Interviewer: What chemical problem does this site pose for a binder?

Designer: The target is a RelE/ParE family toxin from a type II toxin-antitoxin system, from Phyllobacteriaceae. The site combines helices and a strand, and it is mixed in character. Oily leucine, isoleucine, methionine and phenylalanine side chains sit among glutamates, with a few basic residues nearby. A binder has to cover the grease without stranding the charges.

Interviewer: Here are the two sequences, each numbered straight along its chain. The binder is a nanobody.

Target: MAYRLIFAPLAERDLAEIEAFISVESPLAAQRMILRFEKAAMMLTERPYVGAPVLLPKRRGLRKWTVSPYVIFYRIADEELQIVRILHSARDIHRQLPTE

Starting nanobody: QVQLVESGGGLVQAGGSLRLSCAASESLSSFKEAGWFRQAPGPEREFVATISILSGLGYYRNSVKGRFTISRDNAKNTVYLQMNNMKPEDTAVYYCAASRRYFSTDPERFDYWGQGTQVTVSS

Computed backbone of the complex, before any changes:
Amino acid sequence: MAYRLIFAPLAERDLAEIEAFISVESPLAAQRMILRFEKAAMMLTERPYVGAPVLLPKRRGLRKWTVSPYVIFYRIADEELQIVRILHSARDIHRQLPTE
Amino acid sequence: QVQLVESGGGLVQAGGSLRLSCAASESLSSFKEAGWFRQAPGPEREFVATISILSGLGYYRNSVKGRFTISRDNAKNTVYLQMNNMKPEDTAVYYCAASRRYFSTDPERFDYWGQGTQVTVSS
């Protein structure tokens, strides 16, 4: 059974910021990046456990999936696949991820 | 103001097919996503299918996967729902919706709605 896809408000803001940032140089590249996030999100709803666990304190159940140069952070809860954040891989993820 | 107008609803026997259309008053490219929701007697609209306007990829409620197909025609500013092998539990008012936000099955994330079209599946 595929999970319901839920984007947290911060993840929605992350997507909008990424699209805007890339669009400054290339609107076409921004569209391609958004397409890659769409395909990854659909795949995760069907194969939610393929992402690696995030091994940080107080972030139980958080998983990550790379869509270079970004990382999708997500959680599986009940029948939902919850996209928590989408961050550039060079960011300090300790400070950017919510704790429990 | 954005207007979404559904058509194609009606009465069909179980196992039959219907095709719903949703005509938008502006270019579909102004949206990120469009979709179909339905409401049977009860308080909630439930997700049926959504489509990314950019990619054309569809996302479906489990109970309709393999039976329903969402598509869009950018030239006609129209979104379609092809409903095959229909069942009595598909009986509902079907609403077209559109959003400028990403990847949602949550009706609260859709800002634009049609008036709905009745679909009735007789057993």

Designer: One caution: every structure and every binding effect discussed here is computed, and none is a laboratory measurement. The starting nanobody is the first working design.

Interviewer: The first variant carries R101E, in CDR3. What does R101 do?

Designer: It lies at the edge of the interface, only just reaching the target's E12. The variant scores below the working design, which stays in place. E101 has no reliably predicted position. A likely reason is charge: the substitution puts an acid where a base had faced the target's acidic E12.

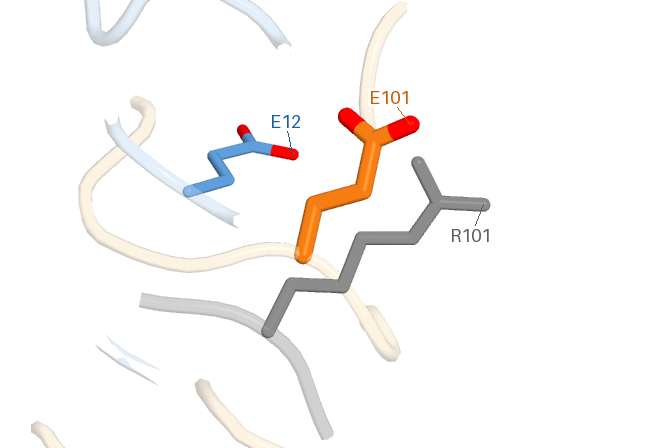
Close-up of R101E near the target's E12, with the old side chain in gray, the new one in orange and target residues in blue. Throughout, dashed lines are the polar contacts of just the one model drawn; the text counts only contacts that most of the models share.

Interviewer: Next is E33D, in CDR1.

Designer: E33 makes no lasting contact with the target. Predicted affinity is essentially unchanged, so the working design stays. D33 sits near the target's E38, acid beside acid. That looks unhelpful on paper, but the charge was already negative before the substitution, which may be why little changes.

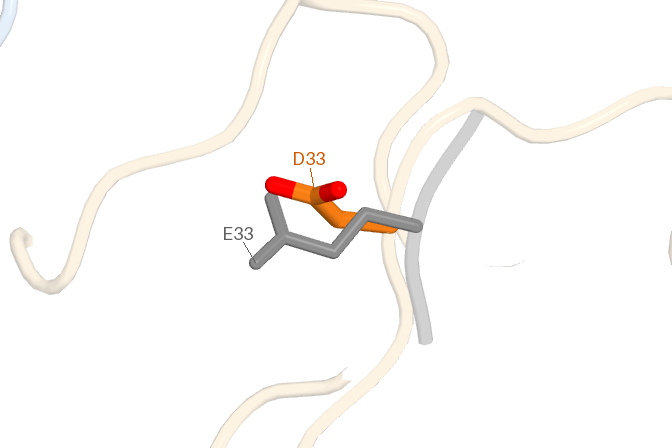
Close-up of E33D, where no target residue is close enough to be drawn.

Interviewer: Now two CDR3 substitutions together, R101K and R109M.

Designer: R101 still just grazes E12. R109 does more: its side chain hydrogen-bonds to the backbone of the target's F7 and forms a salt bridge with E12. The model sees no real difference, and the working design is kept. K101 grazes E12 as R101 did, while M109 finds no stable partner. The backbone of the binder's Y102 gains a hydrogen bond to E12, which perhaps offsets part of what R109 gave up.

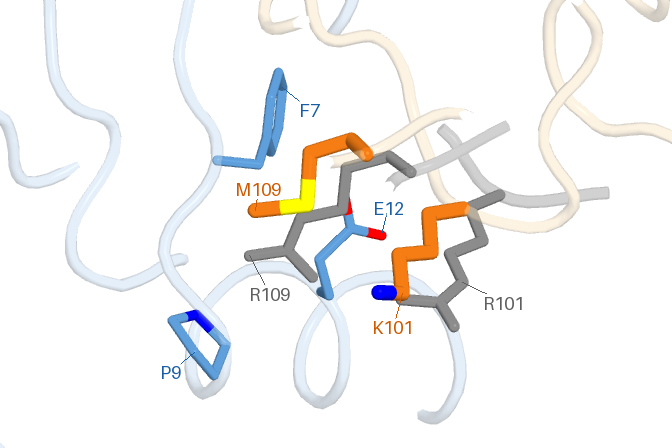
Close-up of R101K and R109M, with the target's F7, P9 and E12.

Interviewer: The next pair is L54Q in CDR2 and T105Q in CDR3.

Designer: L54 packs against the target's Q31, and the side chain of T105 hydrogen-bonds to the backbone of L5. This variant comes out level with the working design, which is retained. Q54 still packs on Q31, and Q105 keeps the L5 hydrogen bond while adding packing there. Nearby, Y59 trades its hydrogen bond to the Y3 backbone for one to E38, and L57 loses M42. The direct contacts largely survive, which probably explains the tie.

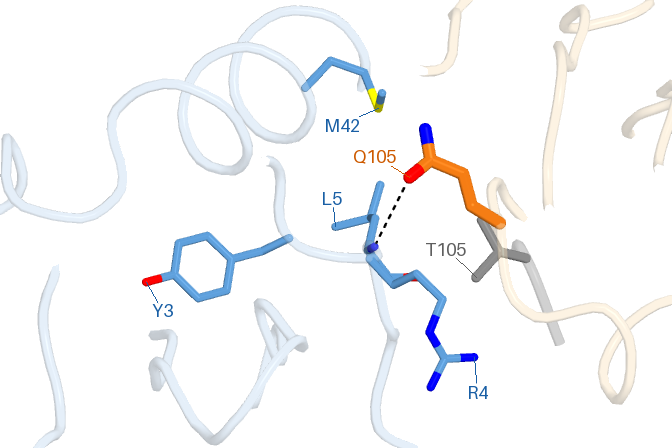
Close-up of T105Q, with the target's Y3, R4, L5 and M42.

Interviewer: Then L57P in CDR2 with F103L in CDR3.

Designer: L57 packs on K39 and M42, and F103 on L5 and F7. Neither a predicted gain nor a predicted loss follows, so the working design stands. P57 moves to L35, while L103 covers L5, E38 and M42. Hydrogen bonds from S52 to E38 and from Y59 to the Y3 backbone disappear. Both new side chains are still nonpolar, which plausibly keeps the oily contacts going.

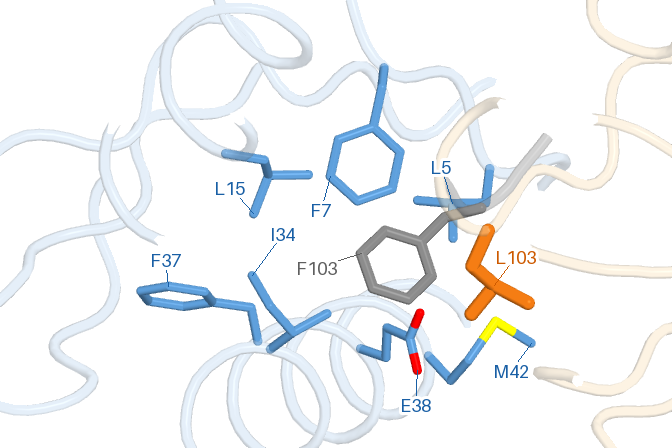
Close-up of F103L, with the target's L5, F7, L15, I34, F37, E38 and M42.

Interviewer: Y59L, in CDR2, is next.

Designer: Y59 hydrogen-bonds to the backbone of Y3 and packs on L5 and T45. By the model, the variant is about as likely to bind as the working design, which remains. L59 gives up the hydrogen bond but packs on L5 and M42. Leucine suits those oily neighbors, a fair guess at why the loss costs so little.

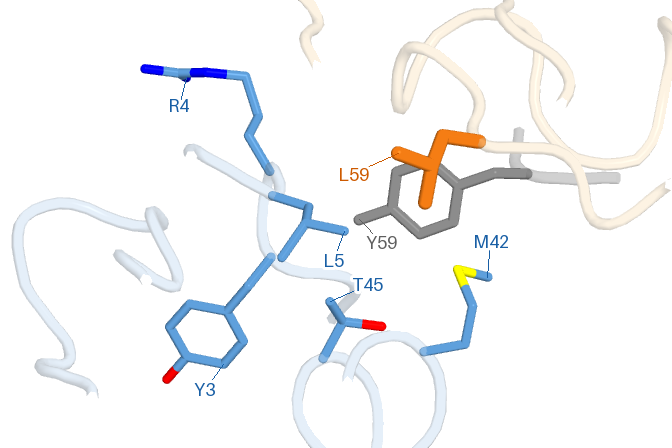
Close-up of Y59L, with the target's Y3, R4, L5, M42 and T45.

Interviewer: And L54Y?

Designer: L54 packs on Q31. The substitution is computed to be neutral, and the working design carries on. Y54 packs on Q31 too, so the larger aromatic ring seems to find nothing extra to hold.

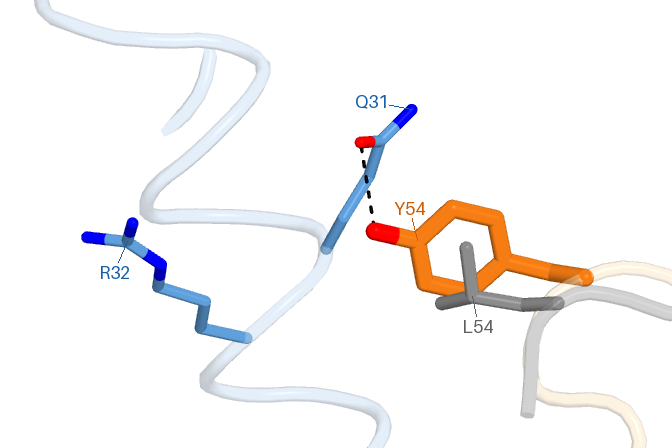
Close-up of L54Y, with the target's Q31 and R32.

Interviewer: What about R109K?

Designer: R109 has its hydrogen bond to the F7 backbone and its salt bridge with E12. Predicted affinity again stays level, with no change of working design. K109 keeps the positive charge but merely brushes F7. The arginine's polar contacts may therefore be worth less than they appear.

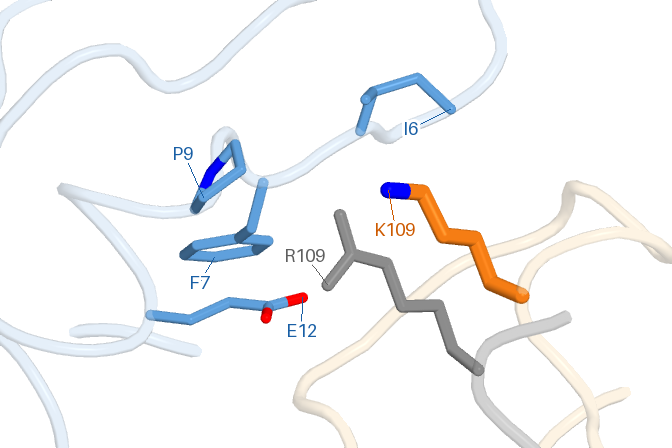
Close-up of R109K, with the target's I6, F7, P9 and E12.

Interviewer: Next, K32Y in CDR1 together with R109M.

Designer: K32 forms a salt bridge with the target's E19, and R109 has the contacts just described. This variant is less likely to bind, by the model, so the working design is unchanged. Neither new side chain is placed with confidence. Tyrosine cannot replace lysine's charge opposite E19, which may contribute, but the pair leaves the blame unassigned.

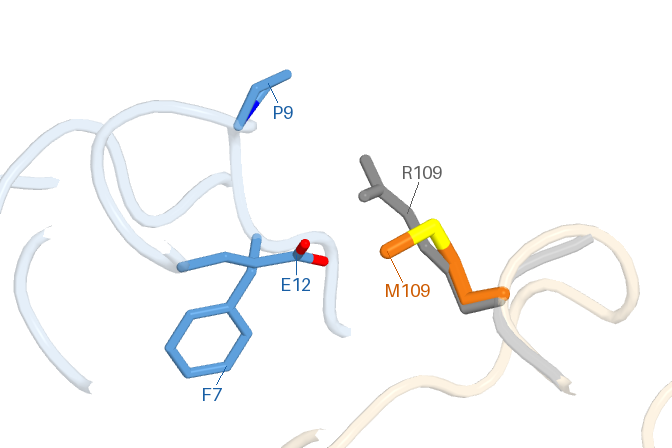
Close-up of R109M, with the variant laid onto the earlier design's pose and the target's F7, P9 and E12 shown.

Interviewer: L57Y and F103I come together next.

Designer: L57 packs on K39 and M42, and F103 on L5 and F7. Here there is a clear predicted gain, and this variant becomes the working design. Y57 packs on L35 and K39, while I103 packs on F7 and E38. Y59 now packs on E38 and T105 on M42, although S55 loses its hydrogen bond to E38 and Y59 its bond to the Y3 backbone. Tyrosine's broad ring may suit the mixed surface of L35 and K39, but the two substitutions cannot be credited separately.

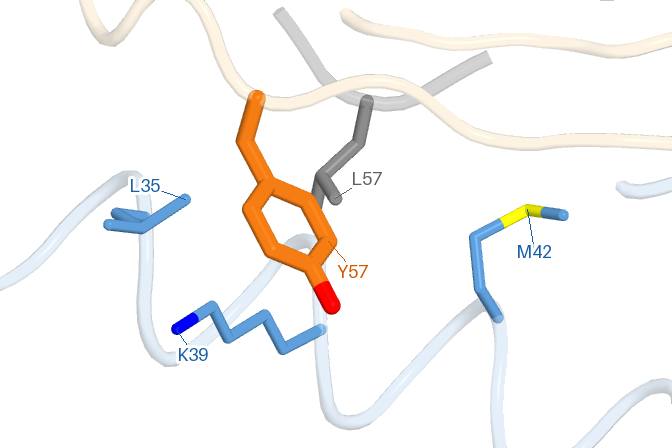
Close-up of L57Y, with the target's L35, K39 and M42.

Interviewer: On that new working design, R109M appears alone.

Designer: R109 still holds the F7 backbone and the salt bridge with E12. The variant scores far above the working design and replaces it. M109 itself only skims I6. Elsewhere, Y102 packs on E12 and hydrogen-bonds to it through its backbone, and I103 adds packing on L5. Methionine's oily character may fit better beside I6, but these contacts don't fully explain so large an effect.

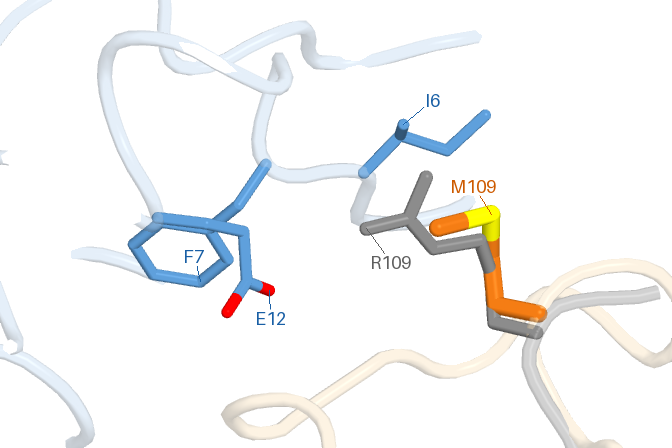
Close-up of R109M, with the target's I6, F7 and E12.

Interviewer: E33D returns, now on this design.

Designer: E33 still has no lasting target contact. This time the substitution is computed to be favorable, by a plain margin, and the variant is carried forward. D33 touches nothing steadily either. The one recorded gain is L54 packing on I34, and the contacts don't show how D33 would cause it.

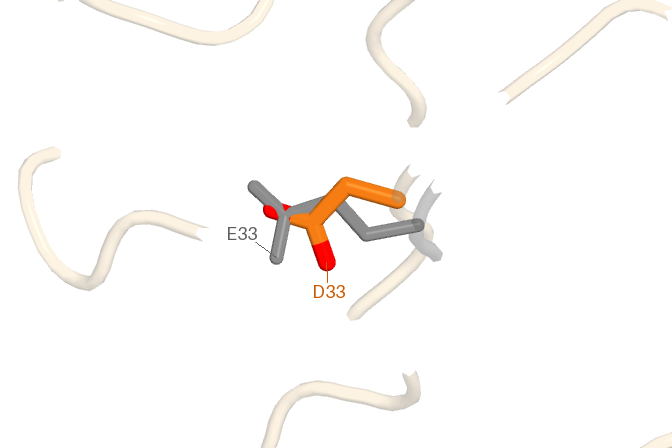
Close-up of E33D in the later design, where no target residue is close enough to be drawn.

Interviewer: Now I103H.

Designer: In the working design, I103 packs on L5, E38 and M42. The change brings a large predicted loss, and the working design is kept. H103 packs only on F7, and the whole pose shifts. S55 regains its hydrogen bond to E38, but Y59 loses its own, and S104 no longer bonds to the L5 backbone. The likely reason is polarity: histidine is a poorer match than isoleucine for L5 and M42.

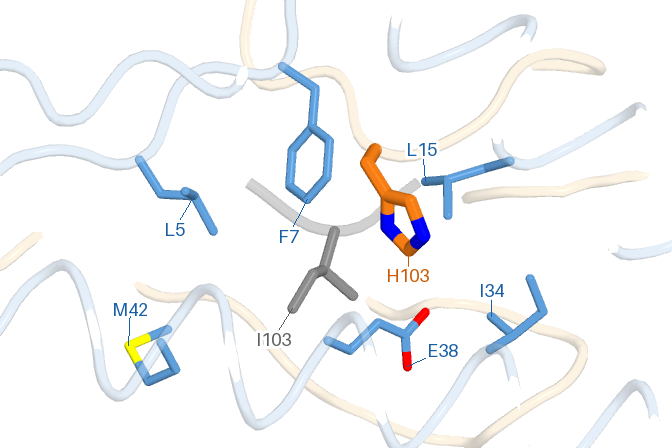
Close-up of I103H, with the target's L5, F7, L15, I34, E38 and M42.

Interviewer: L54T and R101K are paired next.

Designer: L54 packs on Q31 and I34, and its backbone hydrogen-bonds to Q31. R101 packs on E12. Predicted affinity is higher, clearly so, and this becomes the working design. T54 keeps I34, and K101 keeps both the packing on E12 and the positive charge that suits it. S55 regains its hydrogen bond to E38, Y102 reaches F7 and M109 packs on I6. Which substitution matters more is unresolved.

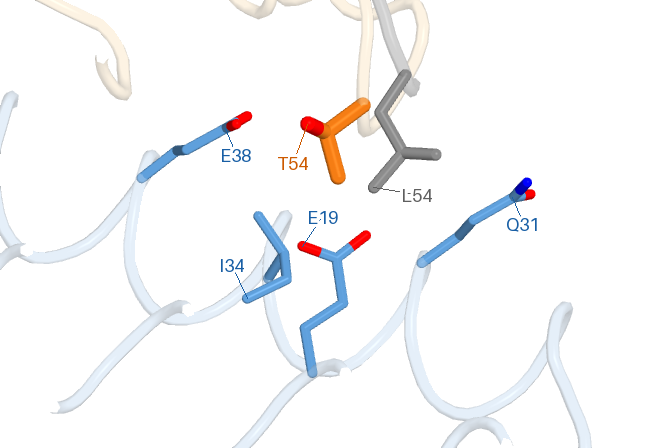
Close-up of L54T, with the target's E19, Q31, I34 and E38.

Interviewer: Then Y57D with Y59R.

Designer: Y57 packs on L35 and K39. Y59 hydrogen-bonds to E38 and packs on E38, K39 and M42. The variant scores far below the working design, which stays. Neither D57 nor R59 settles into a trusted position. Two aromatic rings are lost at once, probably leaving the oily parts of L35 and M42 poorly covered, though the share of each is unknown.

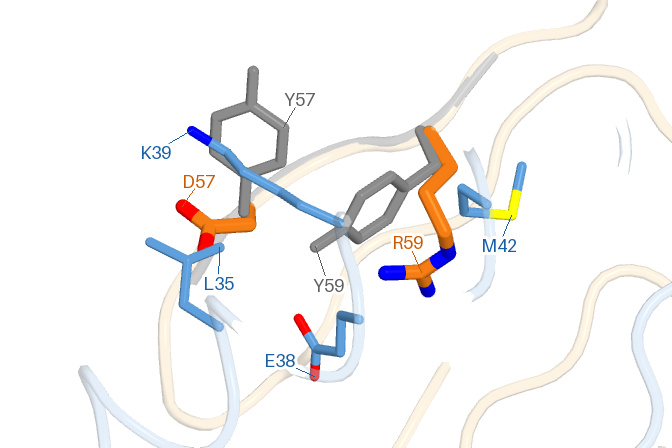
Close-up of Y57D and Y59R, with the variant laid onto the earlier design's pose and the target's L35, E38, K39 and M42 shown.

Interviewer: The next variant has Y59S and S104P.

Designer: Y59 has the same contacts with E38, K39 and M42, and S104 hydrogen-bonds to the L5 backbone. By the model, this variant is much less likely to bind, and the working design holds. Neither new residue is confidently placed. Serine is too small to replace tyrosine's packing, and proline's side chain cannot form the hydrogen bond that serine's did. Either could be responsible.

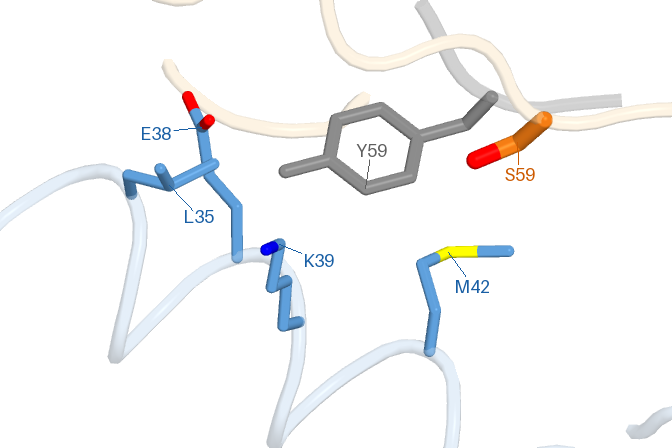
Close-up of Y59S, with the target's L35, E38, K39 and M42.

Interviewer: So which design finishes best?

Designer: The one carrying E33D, L54T, L57Y, R101K, F103I and R109M. It is predicted to be far better than the start, with a confidently modelled interface.

Final nanobody: QVQLVESGGGLVQAGGSLRLSCAASESLSSFKDAGWFRQAPGPEREFVATISITSGYGYYRNSVKGRFTISRDNAKNTVYLQMNNMKPEDTAVYYCAASRKYISTDPEMFDYWGQGTQVTVSS

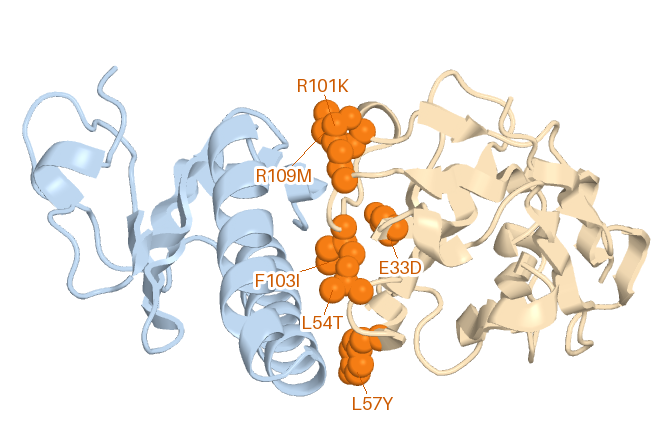
The whole final complex, with the target in pale blue, the binder in pale orange and the side chains that differ from the start as orange spheres.

Interviewer: What does this target want from a binder?

Designer: The predictions favor an oily center with matched charges around it. At 103, a nonpolar side chain is preferred: isoleucine sits in the best design, leucine and phenylalanine are workable in the starting one, and histidine alone is very costly. Y102, never varied, spans F7, L15, A16 and I34 while also bonding to E19.

In CDR2, Y57 and Y59 cover L35, K39 and M42, and Y59 also bonds to E38. Leucine at 59 is tolerated in the starting design, but small or charged replacements at these positions appear only in pairs that fare badly. Position 54 is more forgiving.

At the rim, keep a positive charge at 101 near E12, since glutamate there is unfavorable. K32 opposite E19 also looks worth keeping, though its only replacement came with R109M. Side chains at 104 and 105 that can bond to the L5 backbone look useful too.

Finally, context matters. R109M and E33D make little or no difference in early variants, yet each is predicted to help once 57 and 103 have changed. A neutral substitution may deserve a second look on a better design.